# Design review: a nanobody against a DpnII-like domain

The target is a restriction endonuclease type II DpnII-like domain-containing protein.

Target sequence: MSSVNEKQKVIAIETNFYRGTGSKPQEIVNSYIQRQNELKRCNIDFIWITDGFGWKKQKNQMNFAFERLDYILNISFIKRGLLEDIILSIFY

Starting nanobody, numbered sequentially along the chain: EVQLVESGGGVVQPGGSLRLSCVASRIIYGFISMAWYRQTPGNQRDWLATIIGKDITGYADSVKGRFTVSRDNAKNTVYLQMNSLRPEDTALYYCRDNRRDYWGQGTLVTVSS

In silico complex, binder last:
Amino acid sequence: MSSVNEKQKVIAIETNFYRGTGSKPQEIVNSYIQRQNELKRCNIDFIWITDGFGWKKQKNQMNFAFERLDYILNISFIKRGLLEDIILSIFY
Amino acid sequence: EVQLVESGGGVVQPGGSLRLSCVASRIIYGFISMAWYRQTPGNQRDWLATIIGKDITGYADSVKGRFTVSRDNAKNTVYLQMNSLRPEDTALYYCRDNRRDYWGQGTLVTVSS
Repeated sequence: MSSVNEKQKVIAIETNFYRGTGSKPQEIVNSYIQRQNELKRCNIDFIWITDGFGWKKQKNQMNFAFERLDYILNISFIKRGLLEDIILSIFY
Repeated sequence: EVQLVESGGGVVQPGGSLRLSCVASRIIYGFISMAWYRQTPGNQRDWLATIIGKDITGYADSVKGRFTVSRDNAKNTVYLQMNSLRPEDTALYYCRDNRRDYWGQGTLVTVSS
């Protein structure tokens, strides 16, 4: 729920995890770009957490995502505190 | 009022290298999601590379393998290392704070003999 208080911030976090073949990465990336654009109109930051398969094999789709999404993380970066750093940078 | 300042541009021969730097005019908390763009006259800005945190990176196909984005958190600086430069890399190069949509004034890179 968004707050009308100017000091409150809302952050939307979406996750997806790939265990094998199946999902169409292009459609997923496009939907998240659209989601980020919609959320930005409401002053809501968007963070995408993925299992990292795109680091090796999702060439054009991940480049397209890196061009347009502010925050893309994989599970190992959550363990290293990157998510906390992003949240702090949003609030300060 | 917060400005990003690029530096390191100049004139180089084809095949040469340059390293660009991007520093904020004052402290921006996190400085987490940063990108490099370039622009030639009459065209829109072209995305080149993004860095999120220390080492999450992505690159446009036109520069992959030749350009490397990196950061030095101790210096609050983001870099673009440009190798194997070509005449078509001639442009005004900008850094961007992606979340805040802050842009620098750019640094000119000219690749010519």

All structures and binding outcomes here are computed predictions, not measurements.

## CDR2 and the neighbouring CDR1 edge

Trial 1 makes Asp55Tyr in CDR2 of the starting design, which is the initial baseline. The aspartate rests against target Phe77. The modelled interface is essentially unchanged, and the edit is dropped. Tyrosine finds no lasting contact, which suggests that the original touch contributes little.

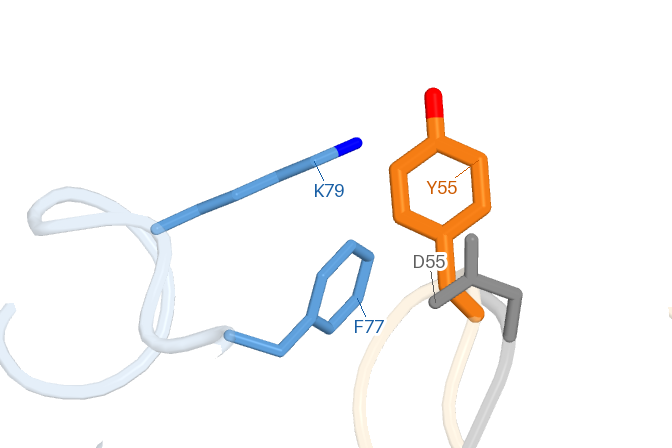
Asp55Tyr near target Phe77 and Lys79, with the old side chain gray, the new one orange and target residues blue. Throughout, dashed lines are the polar contacts of just the one model drawn; some don't hold up in repeat predictions, and the text doesn't count them.

Trial 2 combines Thr50Lys and Gly58Leu in CDR2. Thr50 lies against target Phe66 and hydrogen-bonds to its backbone, while Gly58 grazes target Asn63 and Phe66. The modelled interface deteriorates sharply, and both edits are discarded. No reliable pose emerges. Either larger side chain could crowd Phe66, but their effects cannot be separated.

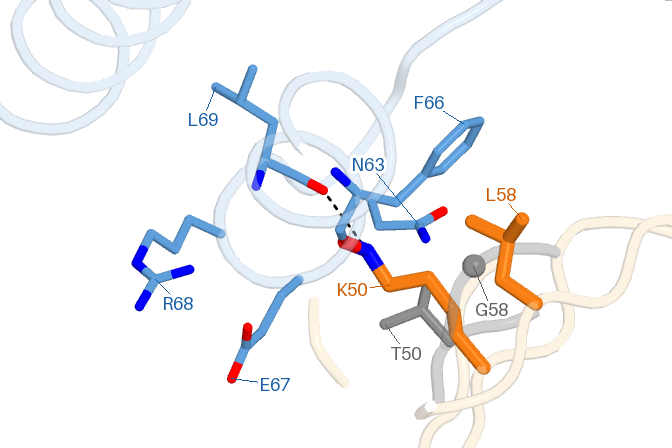
Thr50Lys and Gly58Leu beside target Asn63, Phe66 and Glu67.

Trial 3 pairs Ser33Lys in CDR1 with Ile52Val in CDR2. Ser33 hydrogen-bonds to the backbone of target Asp70 and touches Tyr71; Ile52 sits against target Phe66, Tyr71 and Ile72. A large deterioration of the modelled interface rules out the pair. The binder cannot be placed with confidence, perhaps because lysine is too long for the serine's site, valine leaves a gap, or both.

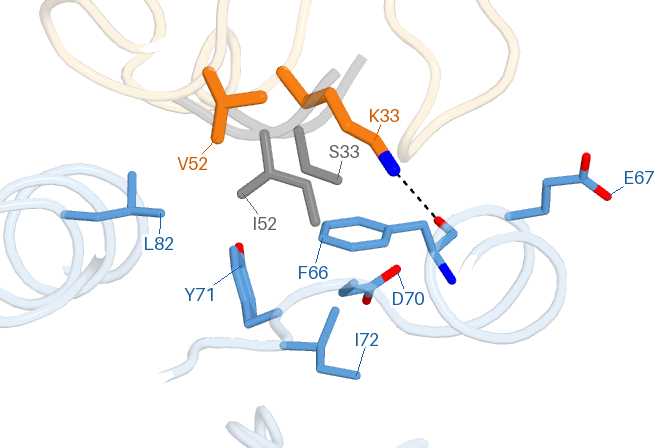
Ser33Lys and Ile52Val with target Phe66, Asp70, Tyr71 and Ile72.

## CDR3 and the contacts around target Tyr71

Trial 4 makes Asn98Gln in CDR3, where the asparagine only brushes target Lys40 and Asp70. The modelled interface deteriorates, so Asn98 stays. Glutamine reaches the backbone of target Leu69 with a hydrogen bond, and binder Ile56 picks up target Leu73. These gains do not explain the result.

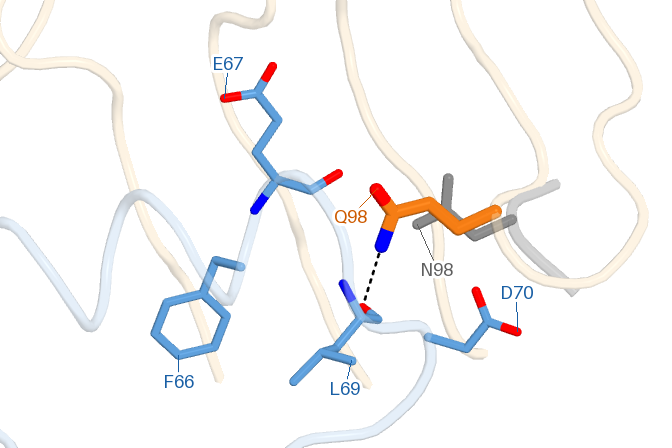
Asn98Gln near target Leu69 and Asp70.

Trial 5 reverses a CDR3 charge with Arg99Asp. The arginine forms a salt bridge with target Asp45 and lies along Tyr71 and Ile90, although it is also close to the target's positive Lys9. The modelled interface deteriorates severely, and the baseline stands. There is no dependable pose. Aspartate probably repels Asp45 and is too short to replace the packing, outweighing any relief near Lys9.

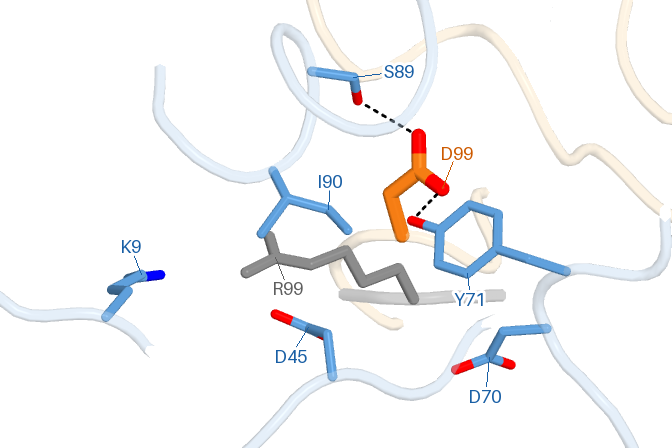
Arg99Asp among target Lys9, Asp45, Tyr71 and Ile90.

Trial 6 tests Ser33Ile alone, replacing the residue that bonds to the target's Asp70 backbone and touches Tyr71. Here the modelled interface deteriorates greatly, and serine is retained. The variant has no convincing placement. Isoleucine lacks a hydroxyl and adds branched bulk, so this site likely needs something small and polar.

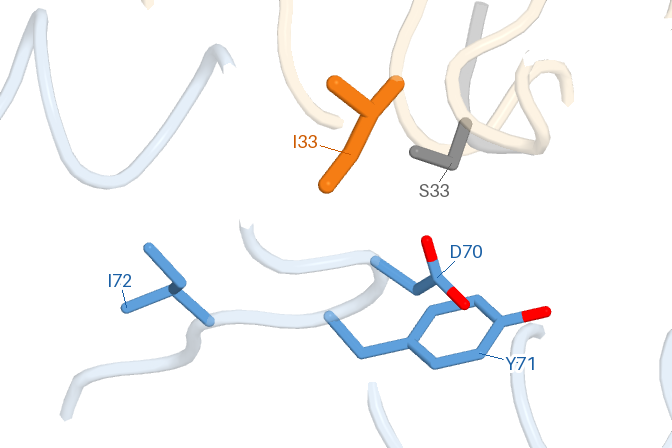
Ser33Ile next to target Asp70, Tyr71 and Ile72.

Trial 7 makes Arg100Tyr in CDR3, where the arginine hydrogen-bonds to the backbone of target Ser89. The edit is set aside because the modelled interface deteriorates. Tyrosine also bonds to that backbone, and binder Tyr29 gains a backbone hydrogen bond to Ser89. The contacts offer no clear reason for the decline.

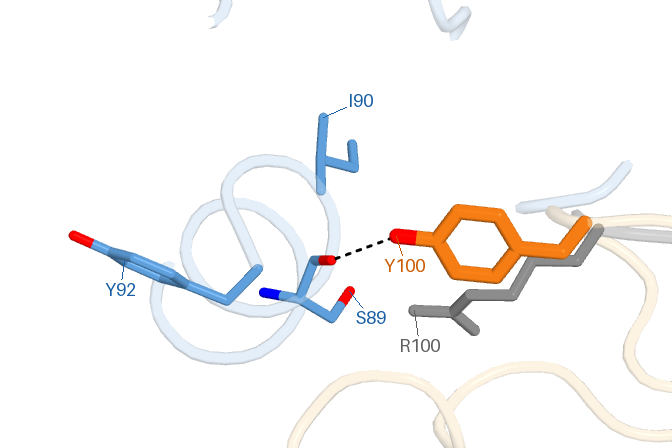
Arg100Tyr beside target Ser89, Ile90 and Tyr92.

## The Phe66–Phe77 surface and its surroundings

Trial 8 introduces Ile56Trp in CDR2. The isoleucine touches an aromatic group of target residues: Trp55, Phe66 and Phe77. The modelled interface improves, and this variant becomes the baseline. Tryptophan keeps both phenylalanines but leaves target Trp55, while binder Ile52 gains target Leu82. The benefit may come from CDR2 settling more snugly on this hydrophobic surface.

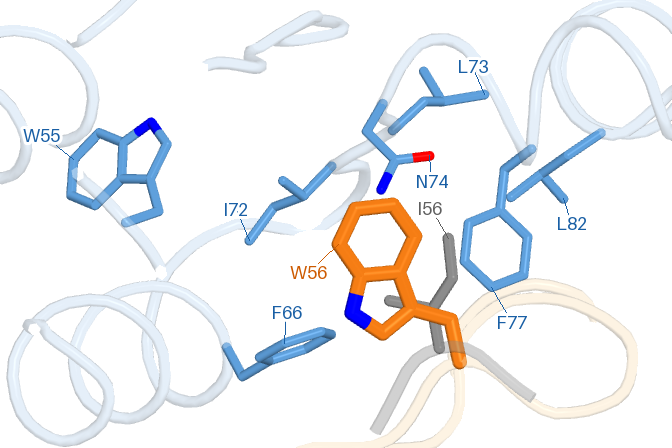
Ile56Trp with target Trp55, Phe66, Phe77 and Leu82.

Trial 9 repeats Arg99Asp on the Trp56 baseline, where Arg99 still pairs with target Asp45 and leans on Tyr71 and Ile90 near Lys9. Again the modelled interface deteriorates steeply, and the edit is rejected. No trustworthy pose is found, suggesting that the CDR2 gain cannot offset the charge reversal.

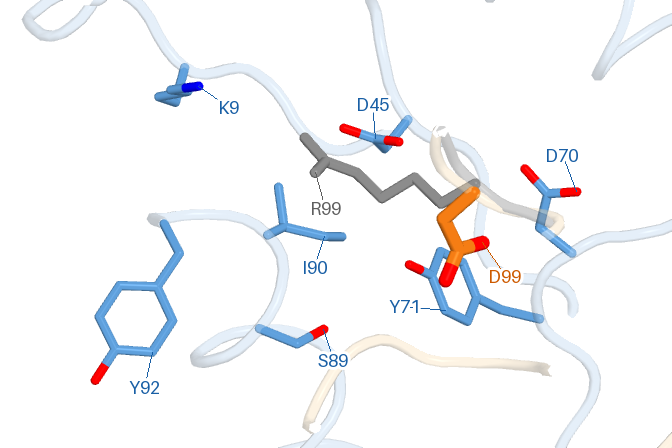
Arg99Asp overlaid on the baseline's pose, near target Lys9, Asp45, Tyr71 and Ile90.

Trial 10 combines Ile32Val in CDR1 with Lys54Arg in CDR2. Ile32 contacts target Tyr71, Asp85 and Ile86, whereas Lys54 has no stable partner. With these edits the modelled interface deteriorates, and neither is kept. Valine retains only Ile86, and Arg54 remains unengaged. Lost packing at binder position 32 is the likelier cause, though it is not isolated.

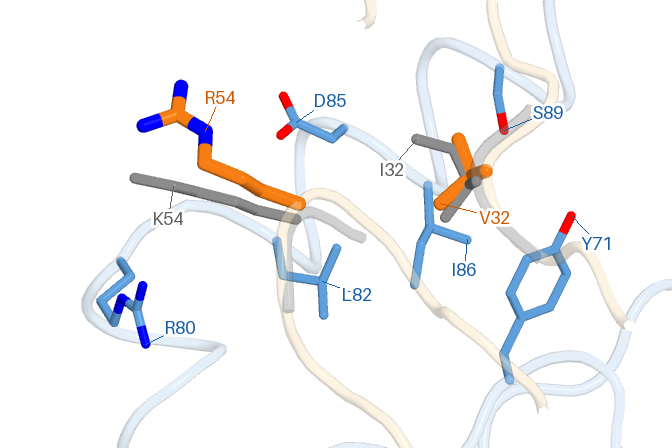
Ile32Val and Lys54Arg near target Tyr71, Arg80, Asp85 and Ile86.

Trial 11 makes Ser33Arg and Trp56Ile. Ser33 holds the target's Asp70 backbone beside Tyr71, and Trp56 covers target Phe66 and Phe77. The modelled interface deteriorates drastically, leaving the baseline in place. The pose becomes uncertain. Since the starting design docks with Ile56, suspicion falls mainly on arginine, another bulky replacement for Ser33.

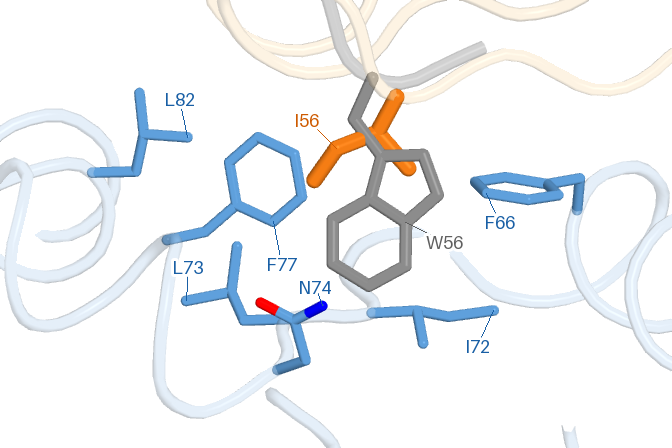
Trp56Ile beside target Phe66, Leu73 and Phe77.

Trial 12 makes Ile52Lys, at a residue now surrounded by target Phe66, Tyr71, Ile72 and Leu82. The result is a major deterioration of the modelled interface, and isoleucine stays. No credible pose remains, plausibly because burying a charge among these largely nonpolar side chains is costly.

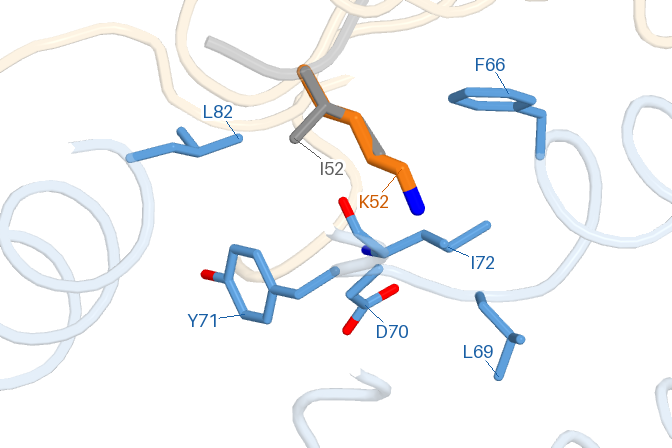
Ile52Lys overlaid on the baseline's pose, among target Phe66, Tyr71, Ile72 and Leu82.

Trial 13 pairs Trp56Leu with Tyr59Thr in CDR2. Trp56 lies on target Phe66 and Phe77, and Tyr59 uses its backbone to hydrogen-bond to target Asn63. The modelled interface improves, and both edits enter the baseline. Leucine keeps the phenylalanines and adds target Leu73 and Leu82, while threonine preserves the backbone bond. A closer hydrophobic fit is a reasonable explanation, but neither edit can be credited alone.

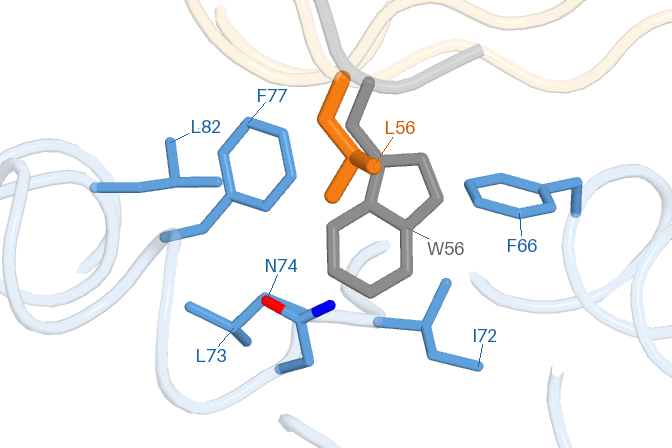
Trp56Leu with target Phe66, Leu73, Phe77 and Leu82.

## The site bordered by target Ile72 and Leu82

Trial 14 tests Ile52Val alone, shortening the side chain that meets target Phe66, Tyr71, Ile72 and Leu82. The modelled interface deteriorates, and the edit is not adopted. Valine holds only Leu82, so it appears too small to fill the site. The milder decline than in trial 3 points toward Lys33 there, although the baselines differ.

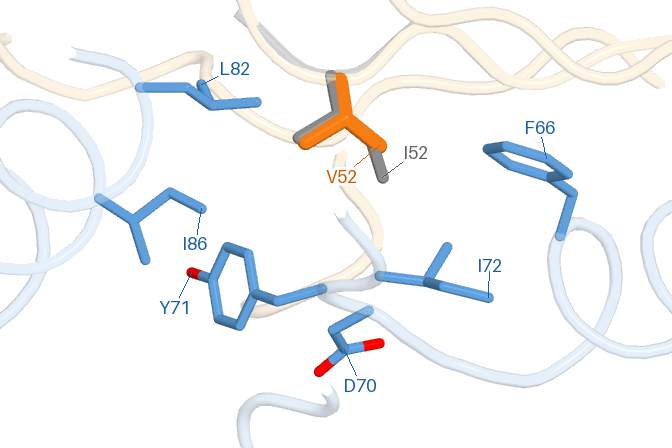
Ile52Val among target Phe66, Tyr71, Ile72 and Leu82.

Trial 15 combines Ile52Leu and Asn98Arg. Ile52 occupies the same hydrophobic site, and Asn98 skims target Lys40 and Asp70. Both are left behind as the modelled interface deteriorates.

Leucine keeps target Tyr71 and Leu82 but trades Phe66 and Ile72 for Ile86. Arg98 hydrogen-bonds to the target backbone at Phe66, Glu67 and Leu69, and binder Lys64 meets target Lys59. Meanwhile, binder Ile32 and Ser33 lose their packing on Tyr71, and binder Thr50 loses its packing on Phe66. Either edit may shift the binder, with the new bonds failing to repay the lost packing.

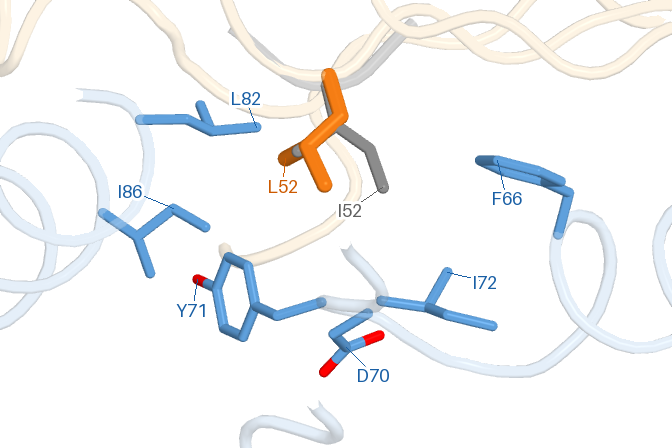
Ile52Leu beside target Phe66, Tyr71, Leu82 and Ile86.

Trial 16 makes Gly53Arg in CDR2, where glycine lightly touches target Leu82. The modelled interface deteriorates heavily, so glycine remains. The prediction settles on no clear pose. There may be no room for a long side chain, or the loop may need glycine's backbone flexibility.

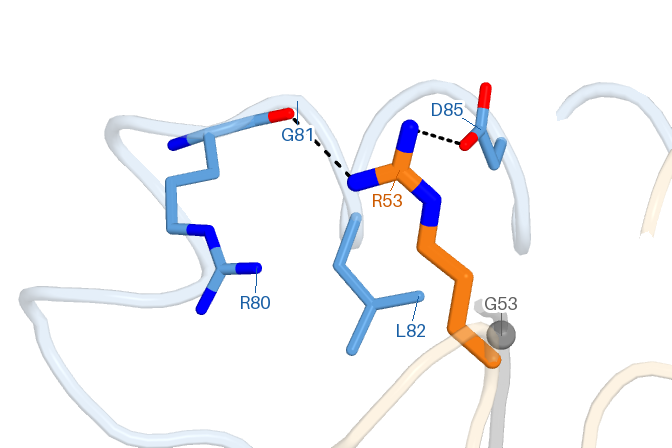
Gly53Arg near target Arg80, Leu82 and Asp85.

Trial 17 makes Thr57Val in CDR2, exchanging a hydroxyl for a methyl group at a residue that only just reaches target Phe66. The modelled interface deteriorates dramatically, and the edit is discarded.

Val57 and binder Asp55 now touch target Phe77, binder Ile52 reaches target Ile86, and binder Arg99 gains a backbone hydrogen bond to target Lys40. However, binder Tyr29, Ile32 and Thr50 lose their packing on target Leu88, Tyr71 and Phe66, respectively. Such scattered changes suggest that the binder shifts, perhaps because the hydroxyl helps hold CDR2 in shape.

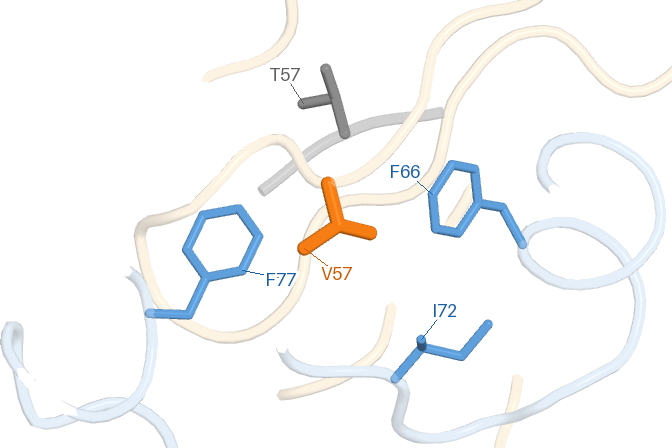
Thr57Val with target Phe66, Ile72 and Phe77.

## CDR1 and the target's C-terminal helix

Trial 18 makes Ile32Thr. In this baseline the isoleucine nestles against target Tyr71, Leu82, Asp85, Ile86 and Ser89. The modelled interface deteriorates, and Ile32 is kept. Threonine merely grazes Tyr71, and binder Ile52 loses target Leu82, although binder Ser33 gains packing on target Asp70. Like valine, threonine seems too short for this site, and it is also more polar.

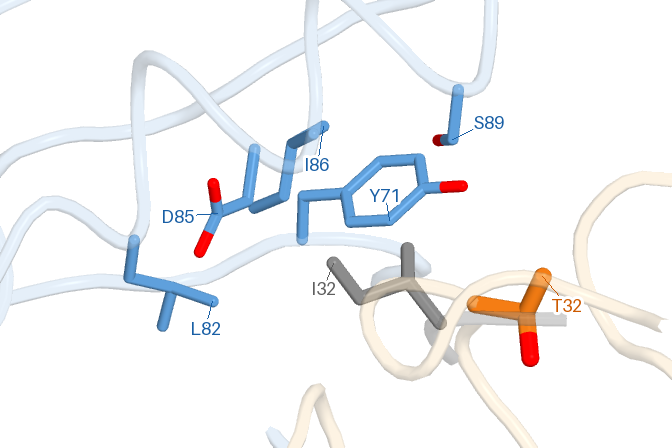
Ile32Thr among target Tyr71, Leu82, Asp85, Ile86 and Ser89.

Trial 19 makes Gly30Tyr in CDR1, where glycine has faint contact with target Ser89. The modelled interface holds about level, and the baseline is unchanged. The new ring lies against target Tyr92, but this contact at the chain's end seems to add little.

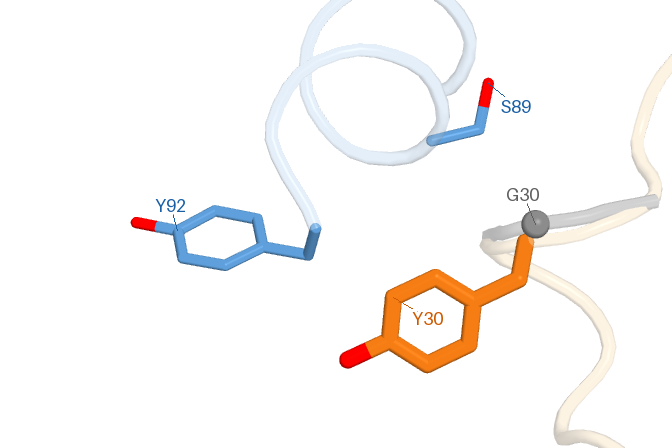
Gly30Tyr beside target Ser89 and Tyr92.

## The resulting design

The best design is the trial 13 baseline, which differs from the start by Ile56Leu and Tyr59Thr. Its modelled interface is greatly improved over the starting one, though predicted with only moderate confidence.

Final sequence: EVQLVESGGGVVQPGGSLRLSCVASRIIYGFISMAWYRQTPGNQRDWLATIIGKDLTGTADSVKGRFTVSRDNAKNTVYLQMNSLRPEDTALYYCRDNRRDYWGQGTLVTVSS

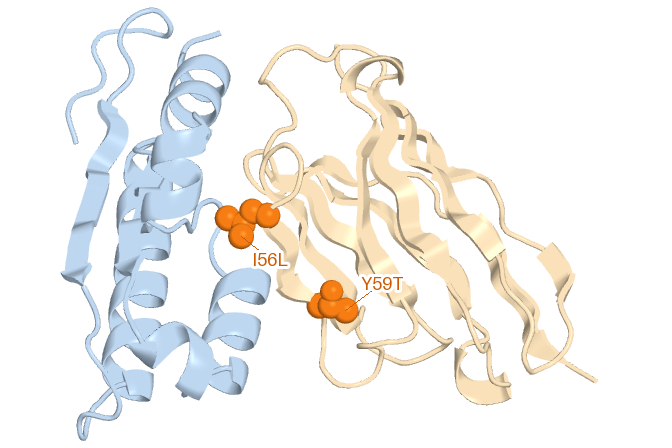
The whole final complex, with the target pale blue, the binder pale orange and side chains that differ from the start as orange spheres.

## What the predictions favor against this target

The predictions favor a close hydrophobic fit across target Phe66, Tyr71, Ile72, Leu73, Phe77, Leu82 and Ile86. Isoleucine is the preferred residue tested at binder positions 32 and 52. At position 56, tryptophan outperforms isoleucine, and leucine together with Thr59 does better still. Binder Tyr29 and Trp47 cover the flanks, around target Tyr92 and Asn63 respectively, but neither is varied.

The favored polar contacts are short links from binder Ser33 and Thr50 to the target backbone at Asp70 and Phe66, although Thr50 is changed only in a pair. Binder position 99 suits a long, positive side chain that pairs with target Asp45 and lies along Tyr71 and Ile90. The final model also has a salt bridge from binder Asp55 to target Arg80, whose value is untested.

The predictions argue against bulk at binder positions 33 and 53, shorter side chains at 32 and 52, lysine at 52 and aspartate at 99. They also favor leaving Thr57, Asn98 and Arg100 alone, despite their modest contacts. Extra hydrogen bonds or aromatic contacts at the margins bring no predicted gain here, so preserving the packing around target Phe66 and Tyr71 comes first.